Substitutions in a minibinder against a response regulator receiver domain

The target was a response regulator receiver domain-containing protein from Alphaproteobacteria, and the sequence used may represent one domain of it. The site was a stretch of helices and adjoining loops, where nonpolar side chains lay among serines and charged, mostly acidic, residues.

Target sequence: MLQQKVVAIVDDDSAVLSALSSLVRSIGYVALTFSSAEAFLAHPDLSNVTVLISDIQMPGGISGFELQEGLRSRHLSIPTVLMTGLSDEAIRERARESGAWKFMQKPVDSDALIECLEMA

Starting minibinder, 88 residues: SESEREERYERWKEFFKDIKENFKENLEELKEAKKKGGDEEEIKKLKKRLRFYLHLFYNYLNYNKKYIPKEDAEEILEELEELEKLIQ

In silico complex, binder last:
């Protein structure tokens, strides 16, 4: 039996949201997009989210690390893929230590992301 | 199955349409920024977005090439190469 996955995407860059939403929909999954971690955390039914894709650095708001802490404090265990830019070596080390399910460097490879989403 | 193949074909067509529209919108922004003698950081940011779209395009095409008719895949690849030249 095939299950419909609900993929939440959090990124302050509307171009990234649009591109990743299109990618997620192209493999038959539901895409929910949020321009901030705060908007995602305010969503009324986070328990239906199968997997979260989040940027780490979102200027003007809480980070992807703080988002993970917010989910943890609500006792929500959502497999999370964290994304970051090429020049963020220290942030990549924190992501590996953070307990995130997967970590990816931007620009994200479509095949790598699709394979992660299929495993979740 | 044949119906799963057709569904994937329709989905990737929508993917390419969406990404191409986004690429063109950001390309116009890049052209306007250059025309104004623009901010080097804005131009760098717009080029990064355009390369991000192309990266997704190339990767998606490679991942799904078995679901795409060979002639369509070749046409898309040629279009991507032309789009890549426009980022300069």
């Amino acid at each position: 039996m095939l299950q419909q996955k609900v993929v939440a995407i959090v990124d302050d860059d509307s171009a990234v949201l649009s591109a990743l939403s299109s990618l997620v929909r192209s493999i038959g999954y539901v895409a929910l997009t949020f321009s901030s971690a705060e908007a995602f955390l305010a969503h009324p039914d986070l328990s239906n989210v199968t997997v979260l894709i989040s940027d780490i650095q979102m200027p003007g708001g809480i980070s992807g690390f703080e988002l993970q802490e917010g989910l943890r404090s609500r006792h929500l265990s959502i497999p999370t893929v964290l994304m970051t830019g090429l020049s963020d070596e220290a942030i990549r080390e924190r992501a590996r230590e953070s307990g995130a399910w997967k970590f990816m460097q931007k620009p994200v490879d479509s095949d790598a992301l699709i394979e992660c989403l299929e495993m979740a | 199955s044949e119906s799963e193949r057709e569904e994937r074909y329709e989905r990737w067509k929508e993917f390419f349409k969406d990404i191409k529209e986004n690429f063109k919108e950001n390309l116009e922004e890049l052209k306007e920024a250059k025309k104004k003698g623009g901010d080097e950081e804005e131009i760098k940011k717009l080029k990064k977005r355009l390369r991000f779209y192309l990266h997704l395009f190339y990767n998606y095409l490679n991942y799904n090439k078995k679901y795409i008719p060979k002639e369509d895949a070749e046409e898309i690849l040629e279009e991507l190469e032309e789009l890549e030249k426009l980022i300069q």

The binder met the site with its first and second helices. Each candidate was made from the best design so far, called the template, and compared with it. All structures and effects on binding came from computation, and none from experiment.

The first candidate, F15A in the binder's first helix, was predicted to bind worse. F15 had rested against target S22, L23 and S26, and with alanine the binder could not be placed reliably. A methyl group probably left bare the surface that the ring had covered.

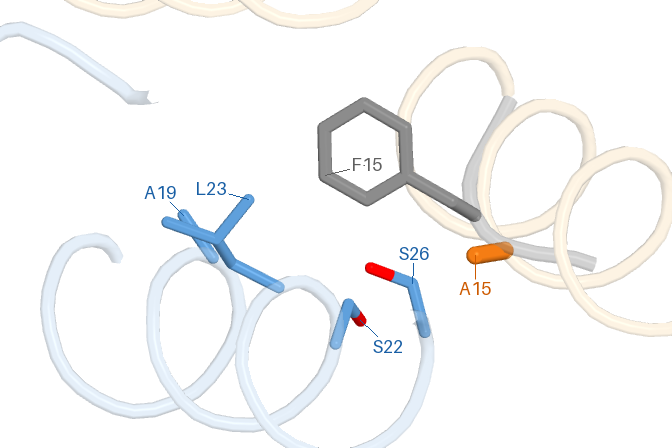
F15A overlaid on the template's pose near target S22, L23 and S26, with the old side chain gray, the new one orange and target residues blue. The close-ups each come from a single predicted structure, whose polar contacts are dashed; the text goes by what most predictions agree on, which may be fewer bonds.

With Y53H, H55N and L56Y in the second helix, computed binding went down. Y53 had touched target A15 and A19, H55 had met target P107 and hydrogen-bonded to D109, and L56 had lain against target A19 and S110. No dependable pose emerged, and the loss could not be assigned to one substitution.

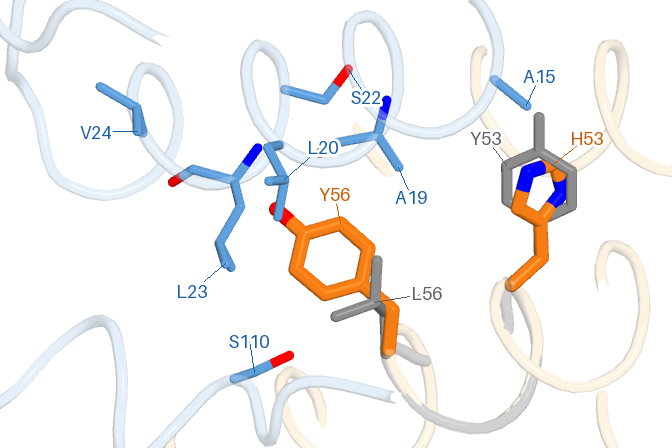
L56Y and Y53H overlaid on the template's pose, with target A15, A19, L23 and S110.

Combining R11H, F15Y and N59Y gave a predicted loss. In the first helix, R11 had contacted target S26 and G28 beside the patch covered by F15, while N59 in the second had contacted target D109 and S110. The candidate's placement was uncertain, and changes in either helix could have been responsible.

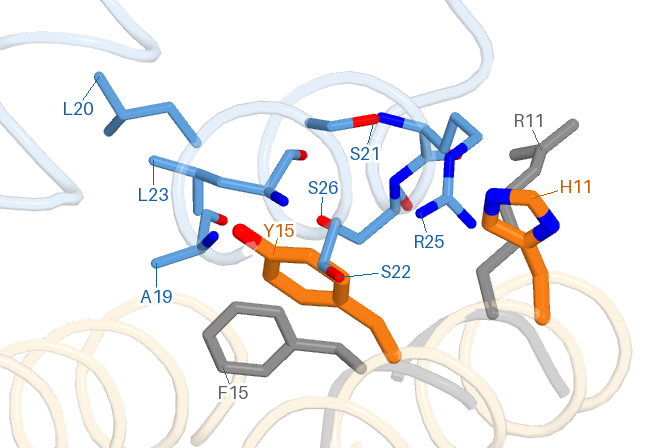
F15Y and R11H superimposed on the template's pose, with target S22, L23, R25 and S26.

D18S, I19V and L56F together were predicted to impair binding. Binder D18 had made a salt bridge with target R25 and a hydrogen bond to S22, while binder I19 and L56 had both touched target A19. Losing the charge pair or altering the fit around that alanine may have mattered, but the pose was too uncertain to tell.

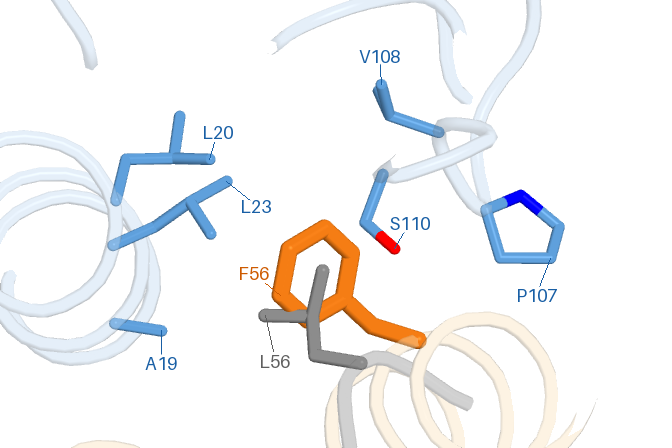
L56F with target A19, L20, L23 and S110.

F52L, in the second helix, was predicted to improve binding. Phenylalanine had touched target V16, A19 and P107, whereas leucine touched only V16. Elsewhere, binder H55 gained a hydrogen bond to the backbone of target V108, and binder Y60 gained contact with target S110. The smaller side chain may have let the helix settle differently against this loop. This candidate became the template.

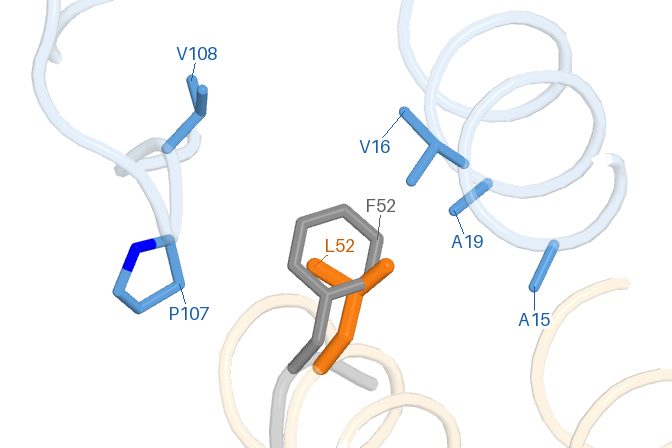
F52L with target V16, A19, P107 and V108.

Y63R, farther along the second helix, produced a large predicted loss. Tyrosine had lain against target D111 and I114. Although arginine might seem suited to a neighboring aspartate, the candidate had no reliable pose, and the contacts did not explain the size of the loss.

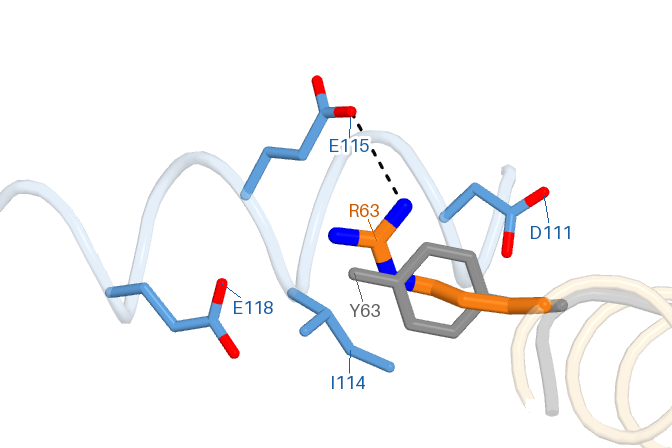
Y63R with target D111, I114, E115 and E118.

The candidate carrying F15L, Y53Q and L56Y was predicted to bind far worse. It removed the ring that covered target L23 and the tyrosine that, in this template, hydrogen-bonded to the backbone of target A15. It also enlarged a side chain facing target A19. Without a trustworthy pose or these substitutions made singly, their effects could not be separated.

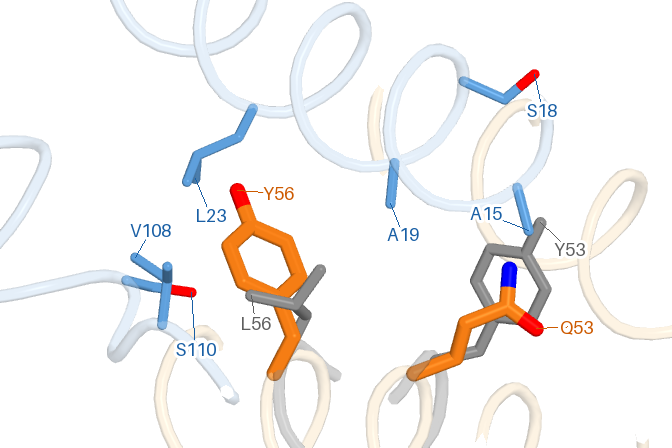
L56Y and Y53Q overlaid on the template's pose, with target A15, A19, L23 and S110.

With R11E, computed binding went down sharply. R11 had hydrogen-bonded to the backbone of target S26 and lain along S26, I27 and G28, and no clear binding arrangement remained after the change. Glutamate is shorter and cannot normally donate a hydrogen bond to a backbone carbonyl, which may account for the loss.

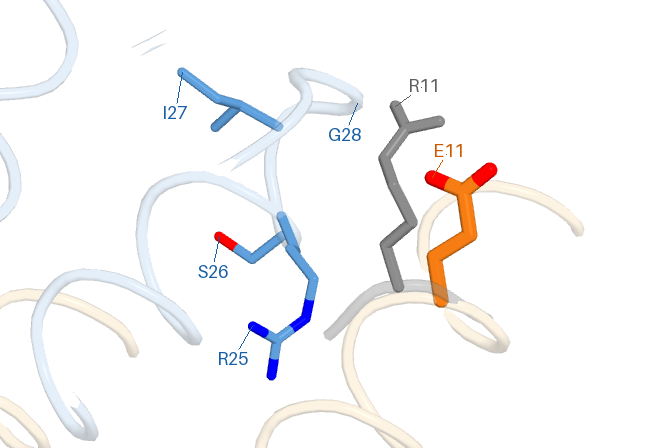
R11E superimposed on the template's pose, with target S26, I27 and G28.

L52I was predicted to impair binding severely. Leucine had touched target V16, and its isomer left the binder without a convincing pose. Isoleucine branches closer to the backbone, so shape, more than size or hydrophobicity, was a plausible cause.

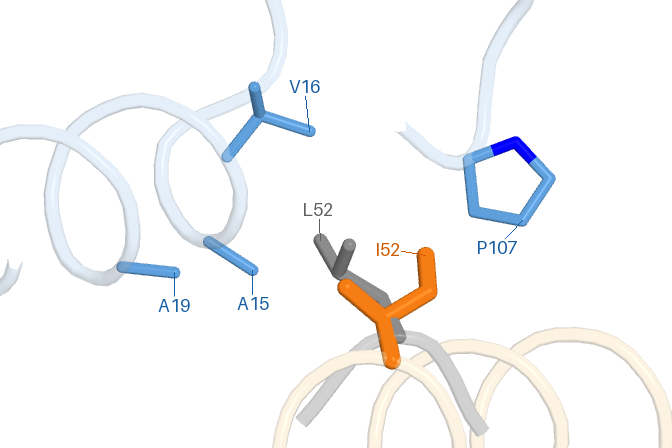
L52I with target V16, A19 and P107.

L52W, N59S and Y60Q together gave a predicted gain. W52 reached beyond target V16 to A19, L20 and P107 and hydrogen-bonded to the backbone of V108. Its indole offers a broad nonpolar face and an NH donor, a likely match for a hydrophobic patch edged by loop backbone. S59 hydrogen-bonded to target S110 and D111, whose backbone N59 had bonded, but gave up the contact with D109. Q60 retained target L23 while losing the tyrosine's contacts with S26, S110 and I114.

Other binder residues shifted as well. I19 gained contact with target S22, H55 hydrogen-bonded to the backbone of target S110 and left P107, Y63 hydrogen-bonded to target E118, and Y53 no longer rested on target A15 and A19. No single substitution could be credited, and all three were carried into the new template.

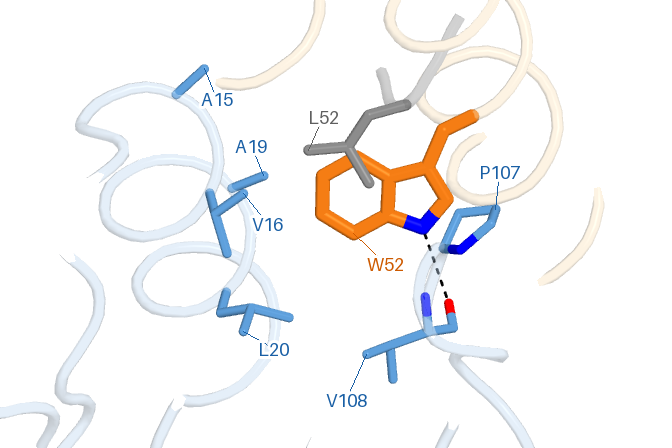
L52W with target V16, A19, L20, P107 and V108.

For E14M, D18N and R49H, the predicted loss was large. Binder E14 had made no lasting contact, but binder D18 and R49 had formed salt bridges with target R25 and D13, respectively. Replacing both with largely neutral side chains was a likely reason that no reliable pose was found.

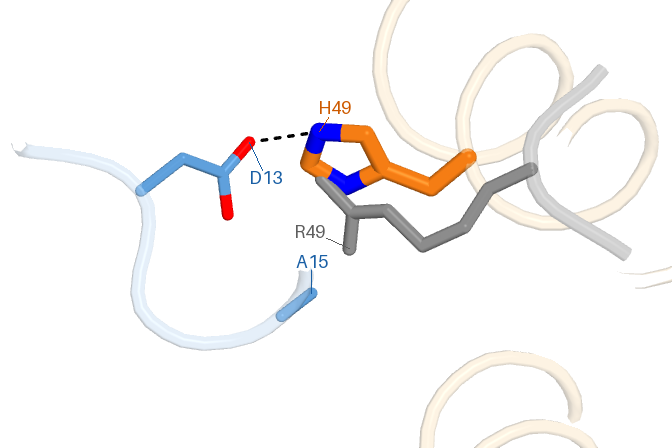
R49H with target D13 and A15.

R11E, retested on the current template, was again predicted to bind far worse. Arginine had still bonded to the backbone of target S26 and touched G28, and the glutamate candidate again could not be placed with confidence. The changes in the second helix had apparently not relieved the dependence on this residue.

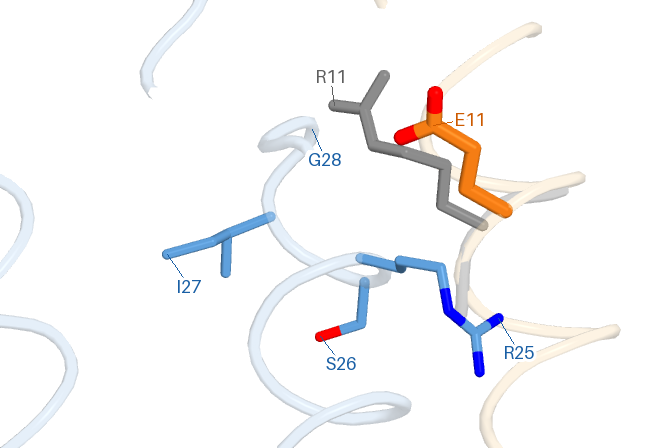
R11E overlaid on the template's pose, with target R25, S26, I27 and G28.

Computed binding went down steeply with D18H. Aspartate had paired with target R25 and hydrogen-bonded to S22, whereas histidine gave no well-defined complex. A bulkier, mostly neutral ring was probably a poor replacement for a carboxylate facing arginine.

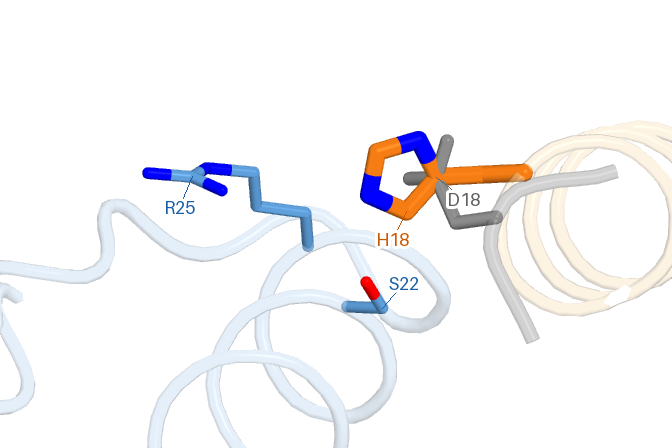
D18H with target S22 and R25.

F15R was predicted to impair binding greatly. The phenyl ring had covered target S22, L23 and S26, and with arginine the pose became uncertain. Burying a charge against leucine is costly, and repulsion from nearby target R25 may have contributed.

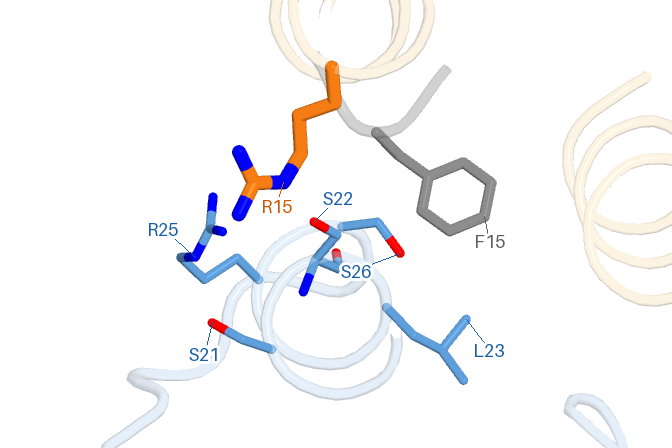
F15R superimposed on the template's pose, with target S22, L23, R25 and S26.

F15K also brought a large predicted loss. Lysine put a flexible, charged chain in place of the ring over target L23, and no dependable pose resulted. Together with the alanine and arginine results, this suggested a need for a sizeable nonpolar side chain.

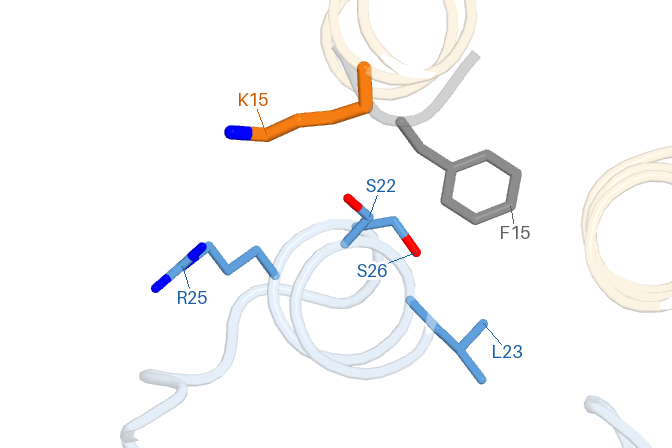
F15K with target S22, L23, R25 and S26.

The H55E candidate was predicted to bind worse. Histidine had hydrogen-bonded to target D109 and the backbone of S110, whereas glutamate made no persistent contact, perhaps because D109 repelled it. Binder Y53 regained contact with target A19, but this did not offset the loss.

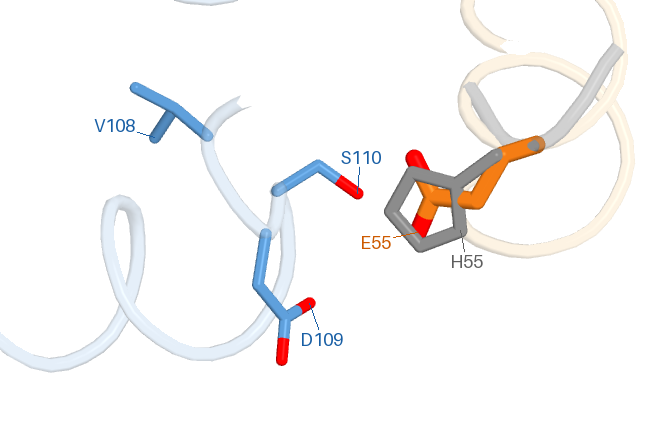
H55E with target V108, D109 and S110.

With R11H, computed binding went down by a wide margin. The template's arginine had bonded to the backbone of target S26, and the histidine candidate had no reliable placement. Histidine can donate a hydrogen bond, so its failure alongside glutamate pointed to arginine's reach or positive charge.

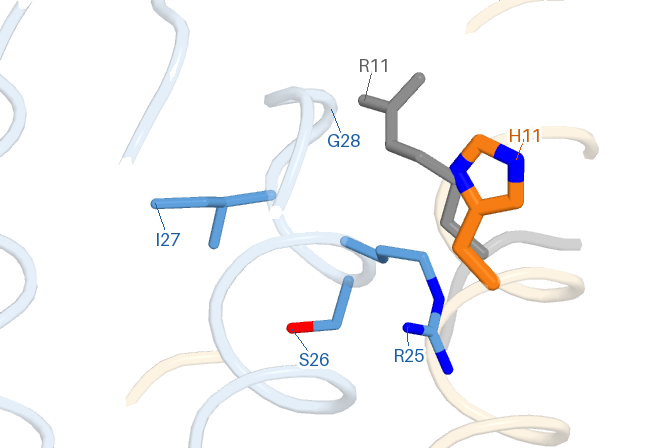
R11H with target S26, I27 and G28.

Y63R, retested on the current template, was predicted to improve binding. Arginine kept the contact with target I114 and exchanged tyrosine's hydrogen bond to E118 for a salt bridge with D111, while binder Y53 regained contact with target A19. The same substitution had caused a large predicted loss before the binder carried W52, S59 and Q60. The smaller residues at 59 and 60, about a helical turn from 63, may have made room for arginine, although no candidate isolated this. R63 joined the template.

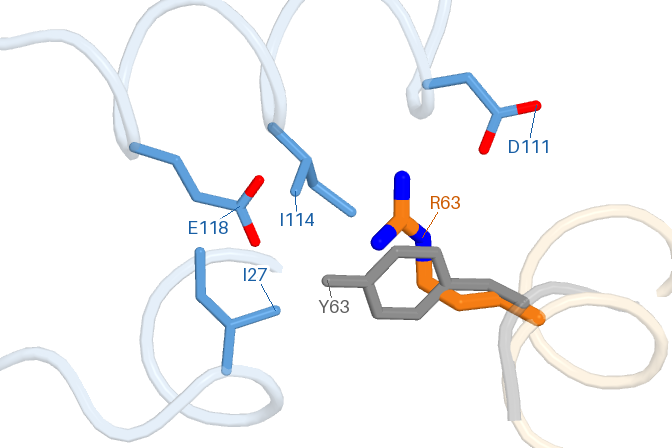
Y63R with target D111, I114 and E118.

E2K, E29L and R51D left computed binding essentially unchanged. None of these binder positions had a lasting target contact before or after. Binder K48 and Y53 lost their contacts with target P107 and A19, respectively, at no evident cost, and the template was kept.

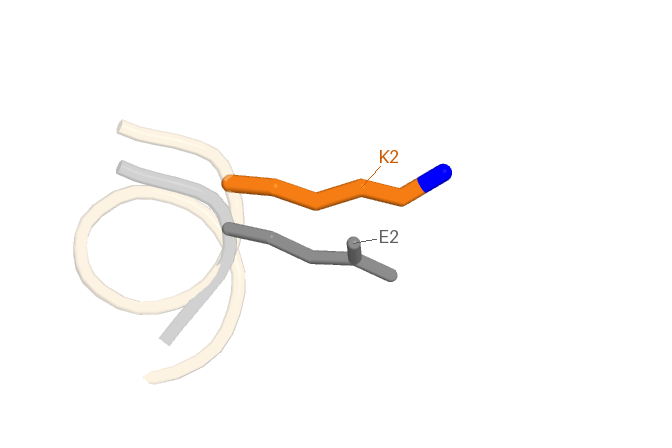
E2K, with no target residue close enough to be drawn.

The best design carried F52W, N59S, Y60Q and Y63R relative to the starting minibinder. It was predicted to bind far better than the start, and its interface was modelled with confidence.

Final sequence: SESEREERYERWKEFFKDIKENFKENLEELKEAKKKGGDEEEIKKLKKRLRWYLHLFYSQLNRNKKYIPKEDAEEILEELEELEKLIQ

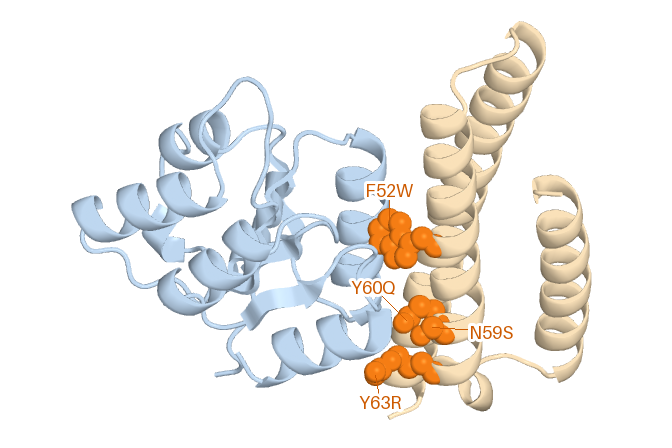
The final complex, with the target pale blue, the binder pale orange and the side chains that differ from the start as orange spheres.

On the binder's first helix, the predictions favored a long, positive hydrogen-bond donor, R11, at the backbone of target S26, a nonpolar ring, F15, over target L23, and a carboxylate, D18, facing target R25. On the second helix, they favored H55 beside target D109 and, as a set, a broad W52 between target V16, L20 and P107, a small polar S59 at target S110 and D111, and Q60 against target L23. Only with that set present did they favor R63 at target D111. Binder R49 kept its salt bridge with target D13, though it was never varied alone.

The predictions disfavored a very small or positively charged residue at binder position 15, glutamate or histidine at 11, loss of the acid at 18, isoleucine at 52 and glutamate at 55. Aromatic residues at 56 and replacements of Y53 appeared only in candidates with predicted losses, but always alongside other substitutions, so the case against them was weaker.